The starting design was a nanobody against a PqqD family protein from an Alphaproteobacteria bacterium.

Target: MALLRRNPDMTVTTLEDGTFVVDPSTQAIFYLDTLAGGVWTALAEPMSAADLEALLLDAFPDRPRDTIIADLTALLRSMTERGLLLTSSD

Starting nanobody: EVQLQASGGGFVQPGGSLRLSCAASGSTFGDFLVGWFRQAPGKEREFVSAIRWRGGDTSYYADSVKGRFTISRDNSKNTVYLQMNSLRAEDTATYYCAPIDINGAGGIYLYWGQGTQVTVSS

Predicted starting complex, target first:
């Protein structure tokens, strides 16, 4: 089962009003919105995509479930493609 | 891809004001933040302020400038402004503007262009 985890090389800068992540190898700067910030927080420990989905559906009960699922699917793809998240088989 | 150009720096006395401009060109229809950063000689580049380029006017400030600096945008002119009031000697730096990728979805790769010098001295 594949697990998702934070890329440990990323530098997180938390400002009062937001969360920014810096890739020191490329100097790219990323802003994490509410859902992405939730994903980042949940991945303090590695999780499968299925477990992460279940956690976020529970954490955001006032948001439409189909919207969370679609947004999370796209978000995990982009975050993994940009190296913010890593995958592992374990 | 979006291109950002900072301008409007100058010399000012402590307590004075300046307004910096960040002009956007190229791919200006995307969803990203425009951030202001500054670097003084011998110091690391640091975050100053950011604003979302499209959609709502969500803005962010470093603690050191909160209450003194105001970021704004005018999309009819493809420009972001940084209004700097109550300037102090420690605000002296080269100021840069740069795009910030939202959630990694924008495909934005950071590059630092020419900055604009702000010097606060009596």
């Amino acid at each position: 089962m594949a697990l998702l985890r934070r890329n440990p090389d990323m530098t997180v800068t938390t400002l009062e009003d937001g969360t920014f992540v810096v890739d020191p190898s490329t100097q790219a700067i990323f802003y994490l919105d509410t859902l992405a910030g939730g994903v980042w927080t949940a991945l303090a420990e590695p999780m499968s995509a299925a477990d992460l989905e279940a956690l976020l559906l529970d954490a955001f009960p006032d948001r439409p479930r189909d919207t969370i699922i679609a947004d999370l699917t796209a978000l995990l793809r982009s975050m993994t493609e940009r190296g913010l998240l890593l995958t592992s088989s374990d | 891809e979006v291109q950002l150009q900072a301008s409007g720096g100058g010399f000012v006395q402590p307590g004075g004001s300046l307004r910096l401009s960040c002009a956007a060109s190229g791919s200006t229809f995307g969803d990203f933040l425009v951030g202001w950063f500054r670097q003084a000689p011998g110091k690391e580049r640091e975050f100053v302020s950011a604003i979302r380029w499209r959609g709502g006017d969500t803005s962010y400030y470093a603690d050191s400038v909160k209450g003194r600096f105001t970021i704004s945008r005018d999309n009819s002119k493809n420009t972001v402004y940084l209004q700097m009031n109550s300037l102090r000697a420690e605000d002296t730096a080269t100021y840069y503007c740069a795009p910030i990728d939202i959630n990694g979805a924008g495909g934005i790769y950071l590059y630092w262009g020419q900055g604009t010098q702000v010097t606060v001295s009596s």

Numbering runs sequentially along each chain. All structures and changes in binding were computed, not measured.

The nanobody's CDR3 lay along a target strand, with D101 making backbone hydrogen bonds to target I29 and Y31 and a salt bridge to R82 on a target helix. Binder N103 hydrogen-bonded to target Y31, D33 and S78, while L33, Y60 and I100 gathered around target F20 and Y31. Each mutant was made from, and compared with, the best design so far, the incumbent.

## Positions 33, 101 and 107

L33→W, D101→Y and G107→D together computed as strongly negative for binding. Tryptophan kept target Y31 but lost F20. Tyrosine preserved the backbone bonds but gave up the salt bridge to target R82, which D107 only grazed. Either loss could have contributed.

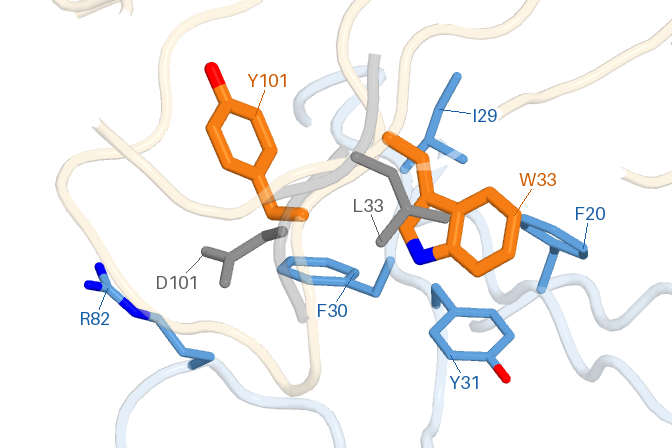
D101→Y and L33→W near target F20, Y31 and R82, with old side chains gray, new ones orange and target residues blue. Throughout, dashed lines are the polar contacts of just the one model drawn; the description keeps to bonds found in a majority of the models.

## Position 103

With N103→W in place, predicted binding was far weaker than the incumbent's. Asparagine had fitted against target A36 and L75 amid several hydrogen bonds. The mutant could not be placed confidently, suggesting that an indole was too bulky here.

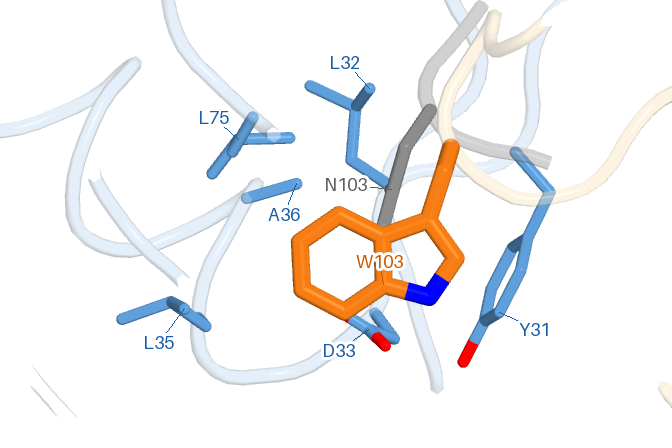
N103→W near target Y31, D33, A36 and L75.

## Position 100

The I100→V mutant was predicted to bind less tightly. Valine, one carbon smaller, still met target F20, I29, F30 and Y31, so the contacts offered no clear explanation.

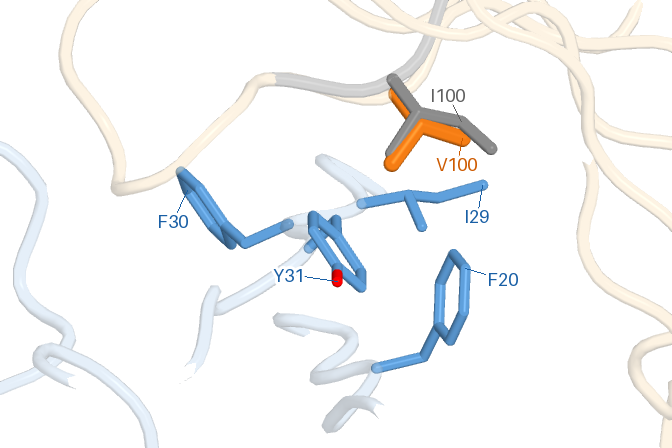
I100→V among target F20, I29, F30 and Y31.

## Positions 102, 107 and 110

Modelled binding deteriorated with I102→L, G107→R and L110→Q. Leucine retained target Y31, arginine formed a salt bridge to target E81, and glutamine added A28 to the old contacts with target Q27 and I29. These apparent gains left the decline unexplained.

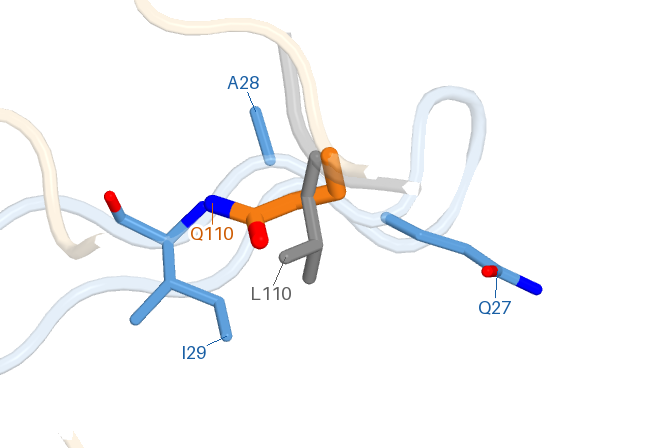
L110→Q beside target Q27, A28 and I29.

## Position 33

According to the model, L33→M likely enhanced binding. Methionine kept both target rings, F20 and Y31, and binder A50 now reached F20 too. A flexible, unbranched chain may have settled better against the aromatics. This mutant became the incumbent.

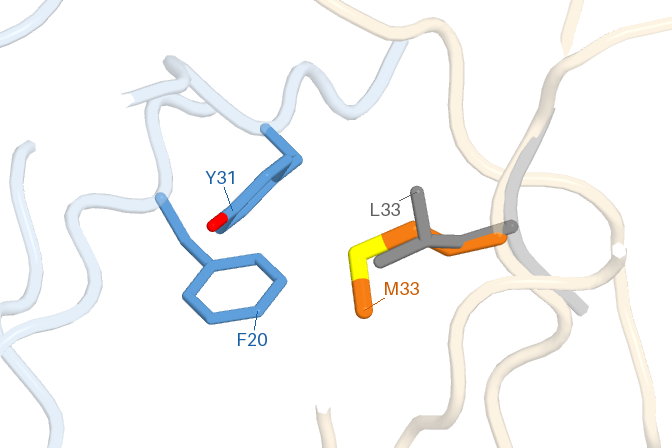
L33→M beside target F20 and Y31.

## Positions 102, 103 and 107

When I102→T, N103→G and G107→K went in, predicted affinity fell sharply. Threonine only brushed target Y31, and glycine lost the bonds to Y31 and D33 and the packing against A36 and L75. Lysine's new contacts with target E81 and R82 apparently could not compensate.

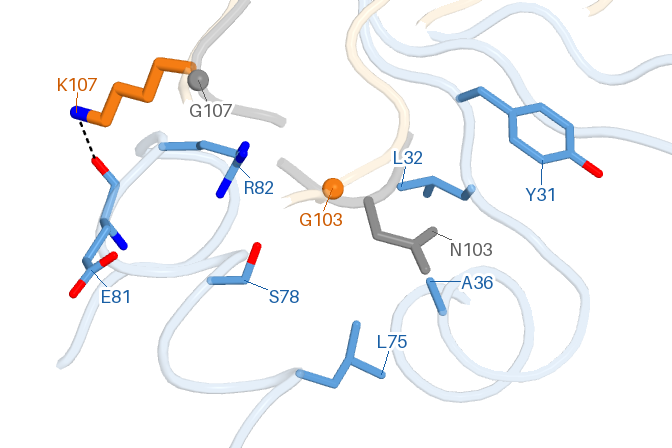
N103→G and G107→K near target Y31, L75, E81 and R82.

## Position 103

N103→D computed as strongly negative for binding. Aspartate kept asparagine's shape and most of its contacts, but put a negative charge beside target D33. Repulsion was the likely cause, which argued for a neutral residue here.

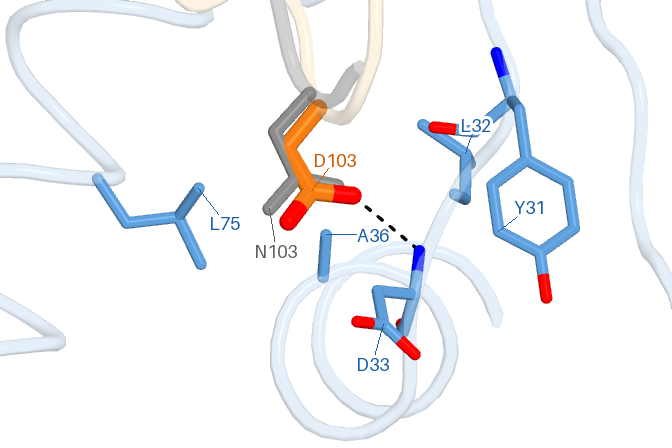
N103→D near target Y31, D33 and L75.

## Position 110

With L110→P in place, predicted binding was stronger. This CDR3 residue stayed against target Q27 and traded I29 for A28. Proline restricts the backbone, so it may have steadied the loop against the strand. The mutant became the incumbent.

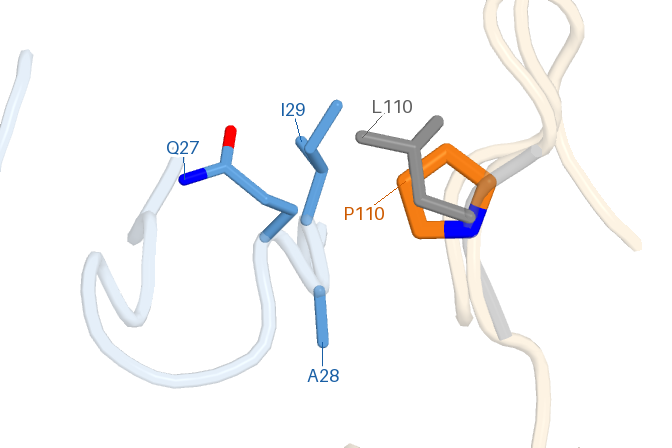
L110→P beside target Q27, A28 and I29.

## Position 104

The G104→L mutant was predicted to bind about as tightly as the incumbent. Leucine rested against target F30, S78 and R82, which glycine had only skimmed. Possibly offsetting this, binder D101 and K66 lost their salt bridges and N103 its backbone bond to target Y31. The incumbent stayed.

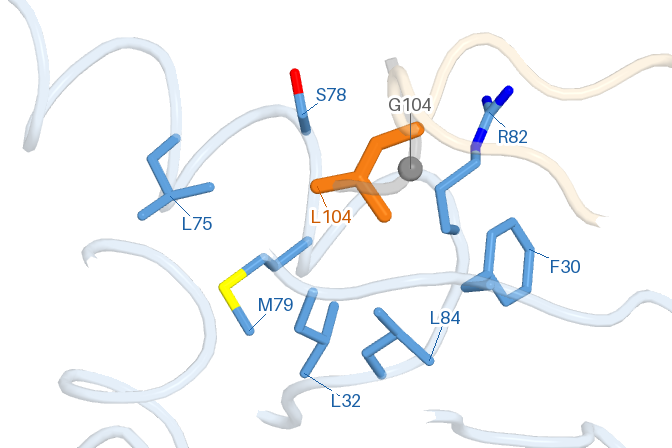
G104→L near target F30, S78, M79 and R82.

## Position 102

Modelled binding deteriorated greatly with I102→P. Proline kept little of isoleucine's contact with target Y31, the nanobody shifted, and binder I100 lost target F30. In this loop, the ring seemed to disturb the fit along the strand.

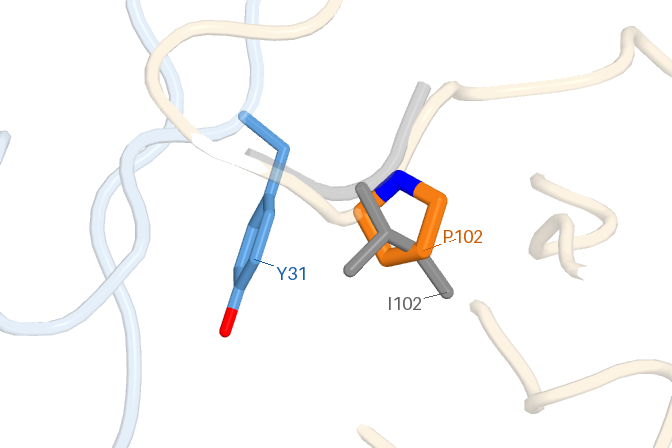
I102→P beside target Y31, with the old binder laid onto the new pose.

## Position 108

The model suggested that I108→S diminished binding. The backbone hydrogen bond from this position to target R82 disappeared, as did binder Y109's contact with that arginine. Isoleucine may have helped by shaping the loop.

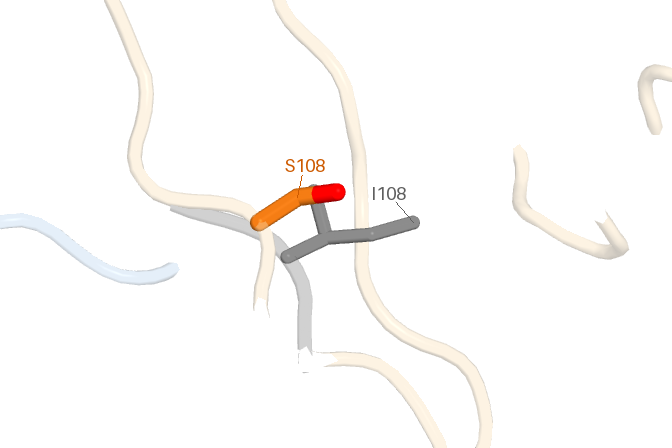
I108→S, with no target residue close enough to be drawn.

## Positions 101, 108 and 109

When D101→G, I108→P and Y109→W went in, predicted affinity dropped steeply. Glycine kept the strand pairing but lost target F30 and the R82 salt bridge. Proline touched R82 without the former hydrogen bond, and tryptophan held none of tyrosine's contacts with target T26, A28 and R82. No single loss could be blamed.

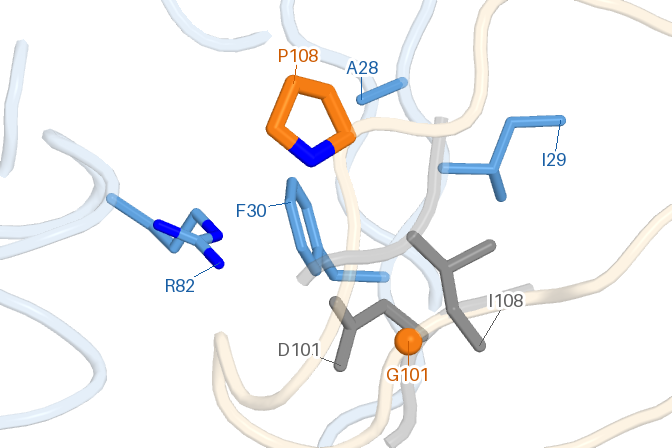
D101→G and I108→P near target A28, I29, F30 and R82.

## Positions 104, 108 and 109

G104→H, I108→T and Y109→I computed as negative for binding. Histidine hydrogen-bonded to target D33, threonine's backbone paired with target I29, and both 108 and 109 let go of R82. The nanobody shifted and its Y60 lost packing against target Y31, perhaps outweighing the new bonds.

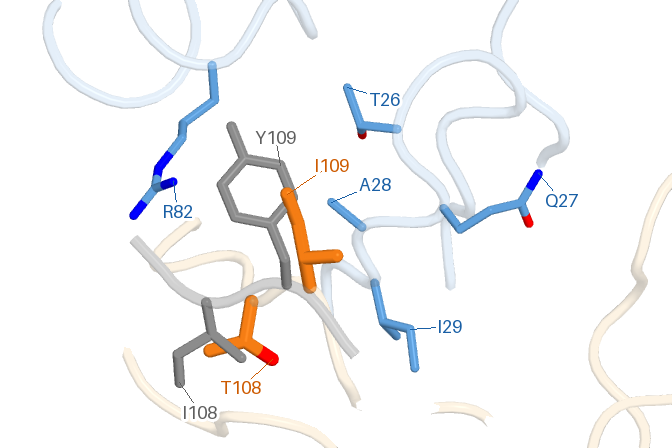
Y109→I and I108→T near target T26, A28, I29 and R82.

## Position 33

With M33→F in place, predicted binding was about the same. Phenylalanine, like tryptophan earlier, met target Y31 but not F20, while binder Y109 gained a hydrogen bond to target R82. An aromatic ring was tolerable here, but methionine stayed.

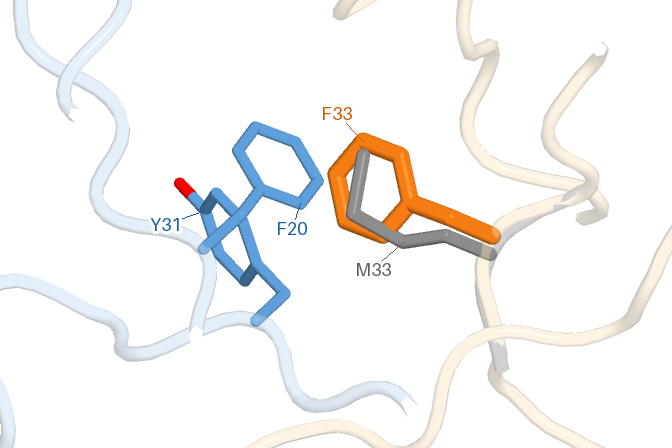
M33→F beside target F20 and Y31.

## Positions 102, 104 and 109

The mutant combining I102→P, G104→L and Y109→N was predicted to bind more tightly and became the incumbent. Leucine now reached target L32 and M79 as well as F30, S78 and R82, filling the space between strand and helix. Proline only grazed target Y31, asparagine made no lasting contact, and binder D101 and K66 lost their salt bridges.

Neither P102 nor L104 had helped alone, and N109 was never tried alone. The combination may have reshaped CDR3 to seat the leucine more deeply.

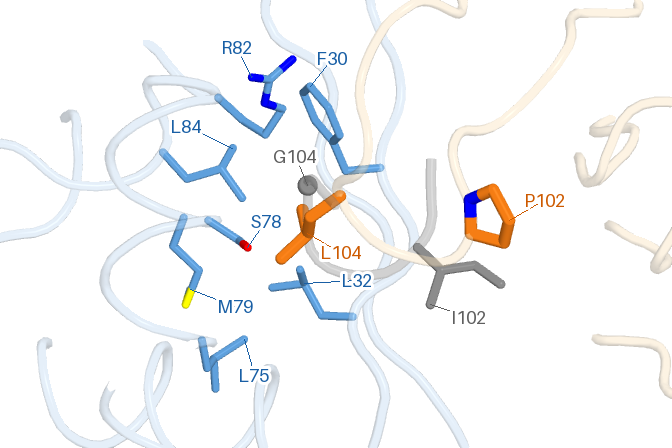
G104→L and I102→P near target F30, L32, M79 and R82.

## Position 100

Modelled binding held steady with I100→V on the new incumbent. Valine again kept the same target neighbors, although binder W112 lost its hydrogen bond to target Q27. The earlier penalty seemed to depend on the surrounding design. Isoleucine stayed.

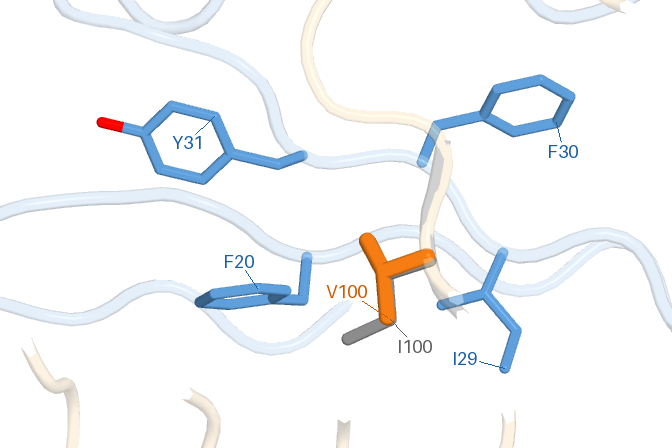
I100→V among target F20, I29, F30 and Y31.

## Position 30

According to the model, G30→S likely had no effect on binding. Neither residue at this CDR1 position made lasting contact with the target, and glycine was retained.

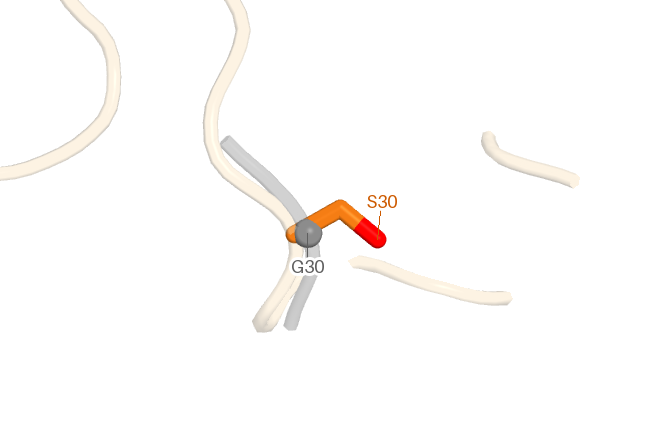
G30→S, with no target residue near enough to be drawn.

## Position 106

When G106→K went in, predicted affinity fell. Both residues only brushed target R82, and binder L104 and A105 actually gained backbone bonds to it. The contacts left the cause open, though a positive charge near arginine or lost glycine flexibility could have mattered.

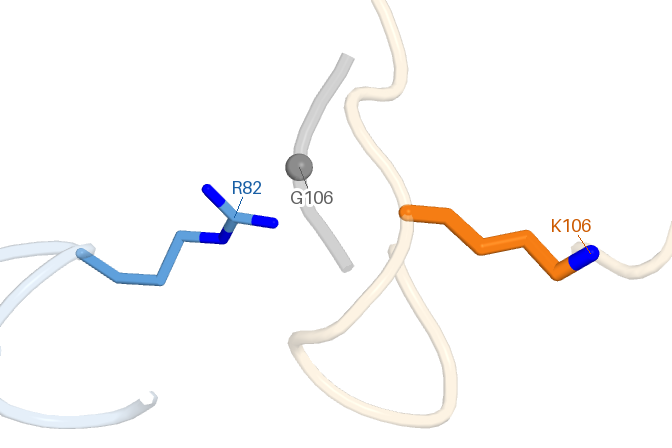
G106→K near target R82.

## Positions 101, 104 and 106

D101→Y, L104→N and G106→E computed as strongly negative for binding. Tyrosine kept aspartate's contacts, and glutamate formed no salt bridge with target R82. Polar asparagine lost leucine's hold on target F30, L32 and M79, the most visible damage, although its effect was not isolated.

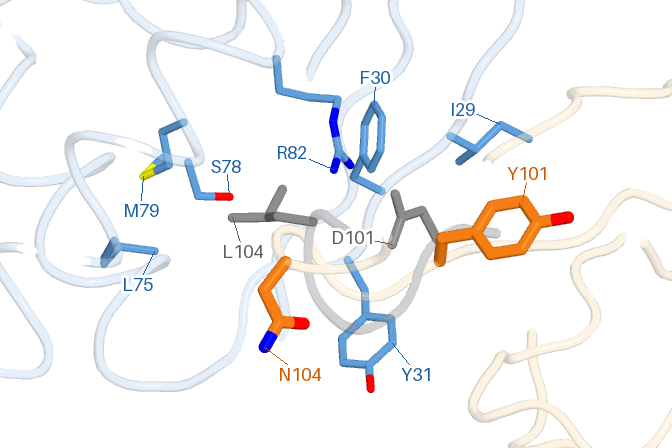
L104→N and D101→Y near target F30, Y31, M79 and R82.

## The final design

The best design overall carried L33→M, I102→P, G104→L, Y109→N and L110→P. Its interface was modelled with confidence, and its predicted binding was far better than the starting design's.

Final nanobody: EVQLQASGGGFVQPGGSLRLSCAASGSTFGDFMVGWFRQAPGKEREFVSAIRWRGGDTSYYADSVKGRFTISRDNSKNTVYLQMNSLRAEDTATYYCAPIDPNLAGGINPYWGQGTQVTVSS

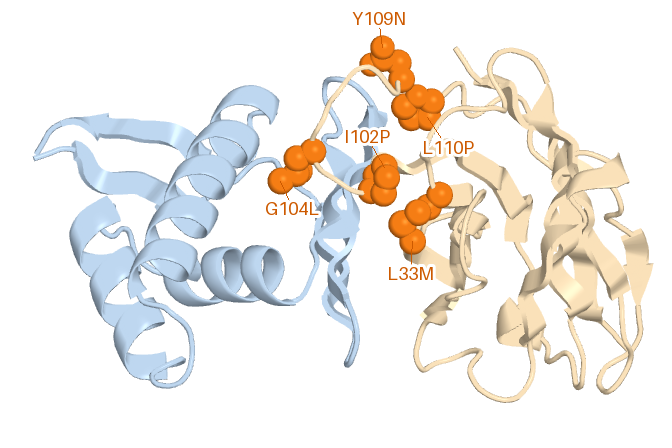
The whole final complex, with the target pale blue, the binder pale orange and side chains that differ from the start as orange spheres.

## What the target wants

The predictions favored backbone pairing between binder D101 and target I29 and Y31, surrounded by largely hydrophobic contacts. Target F20 and Y31 suited methionine or phenylalanine at binder 33, Y60 with its hydrogen bond to Y31, and a branched aliphatic residue at 100, where isoleucine was the safer choice. Binder F47 and A50 also covered F20, while F37, P110 and W112 lined the strand from target Q27 to I29. Leucine at 104 suited the patch around target F30, L32 and M79, but brought a gain only together with P102 and N109.

The predictions also favored keeping N103, although its early contacts were not evident in the final interface. Bulk there, or negative charge beside target D33, was heavily penalized. Other things to avoid were proline at 102 alone, serine at 108 and lysine at 106. Every mutant replacing D101 or putting a charge at 107 fared worse, though always alongside other replacements. Salt bridges appeared dispensable, since the best design had given up both original ones while gaining hydrophobic contact between the target's strand and helix.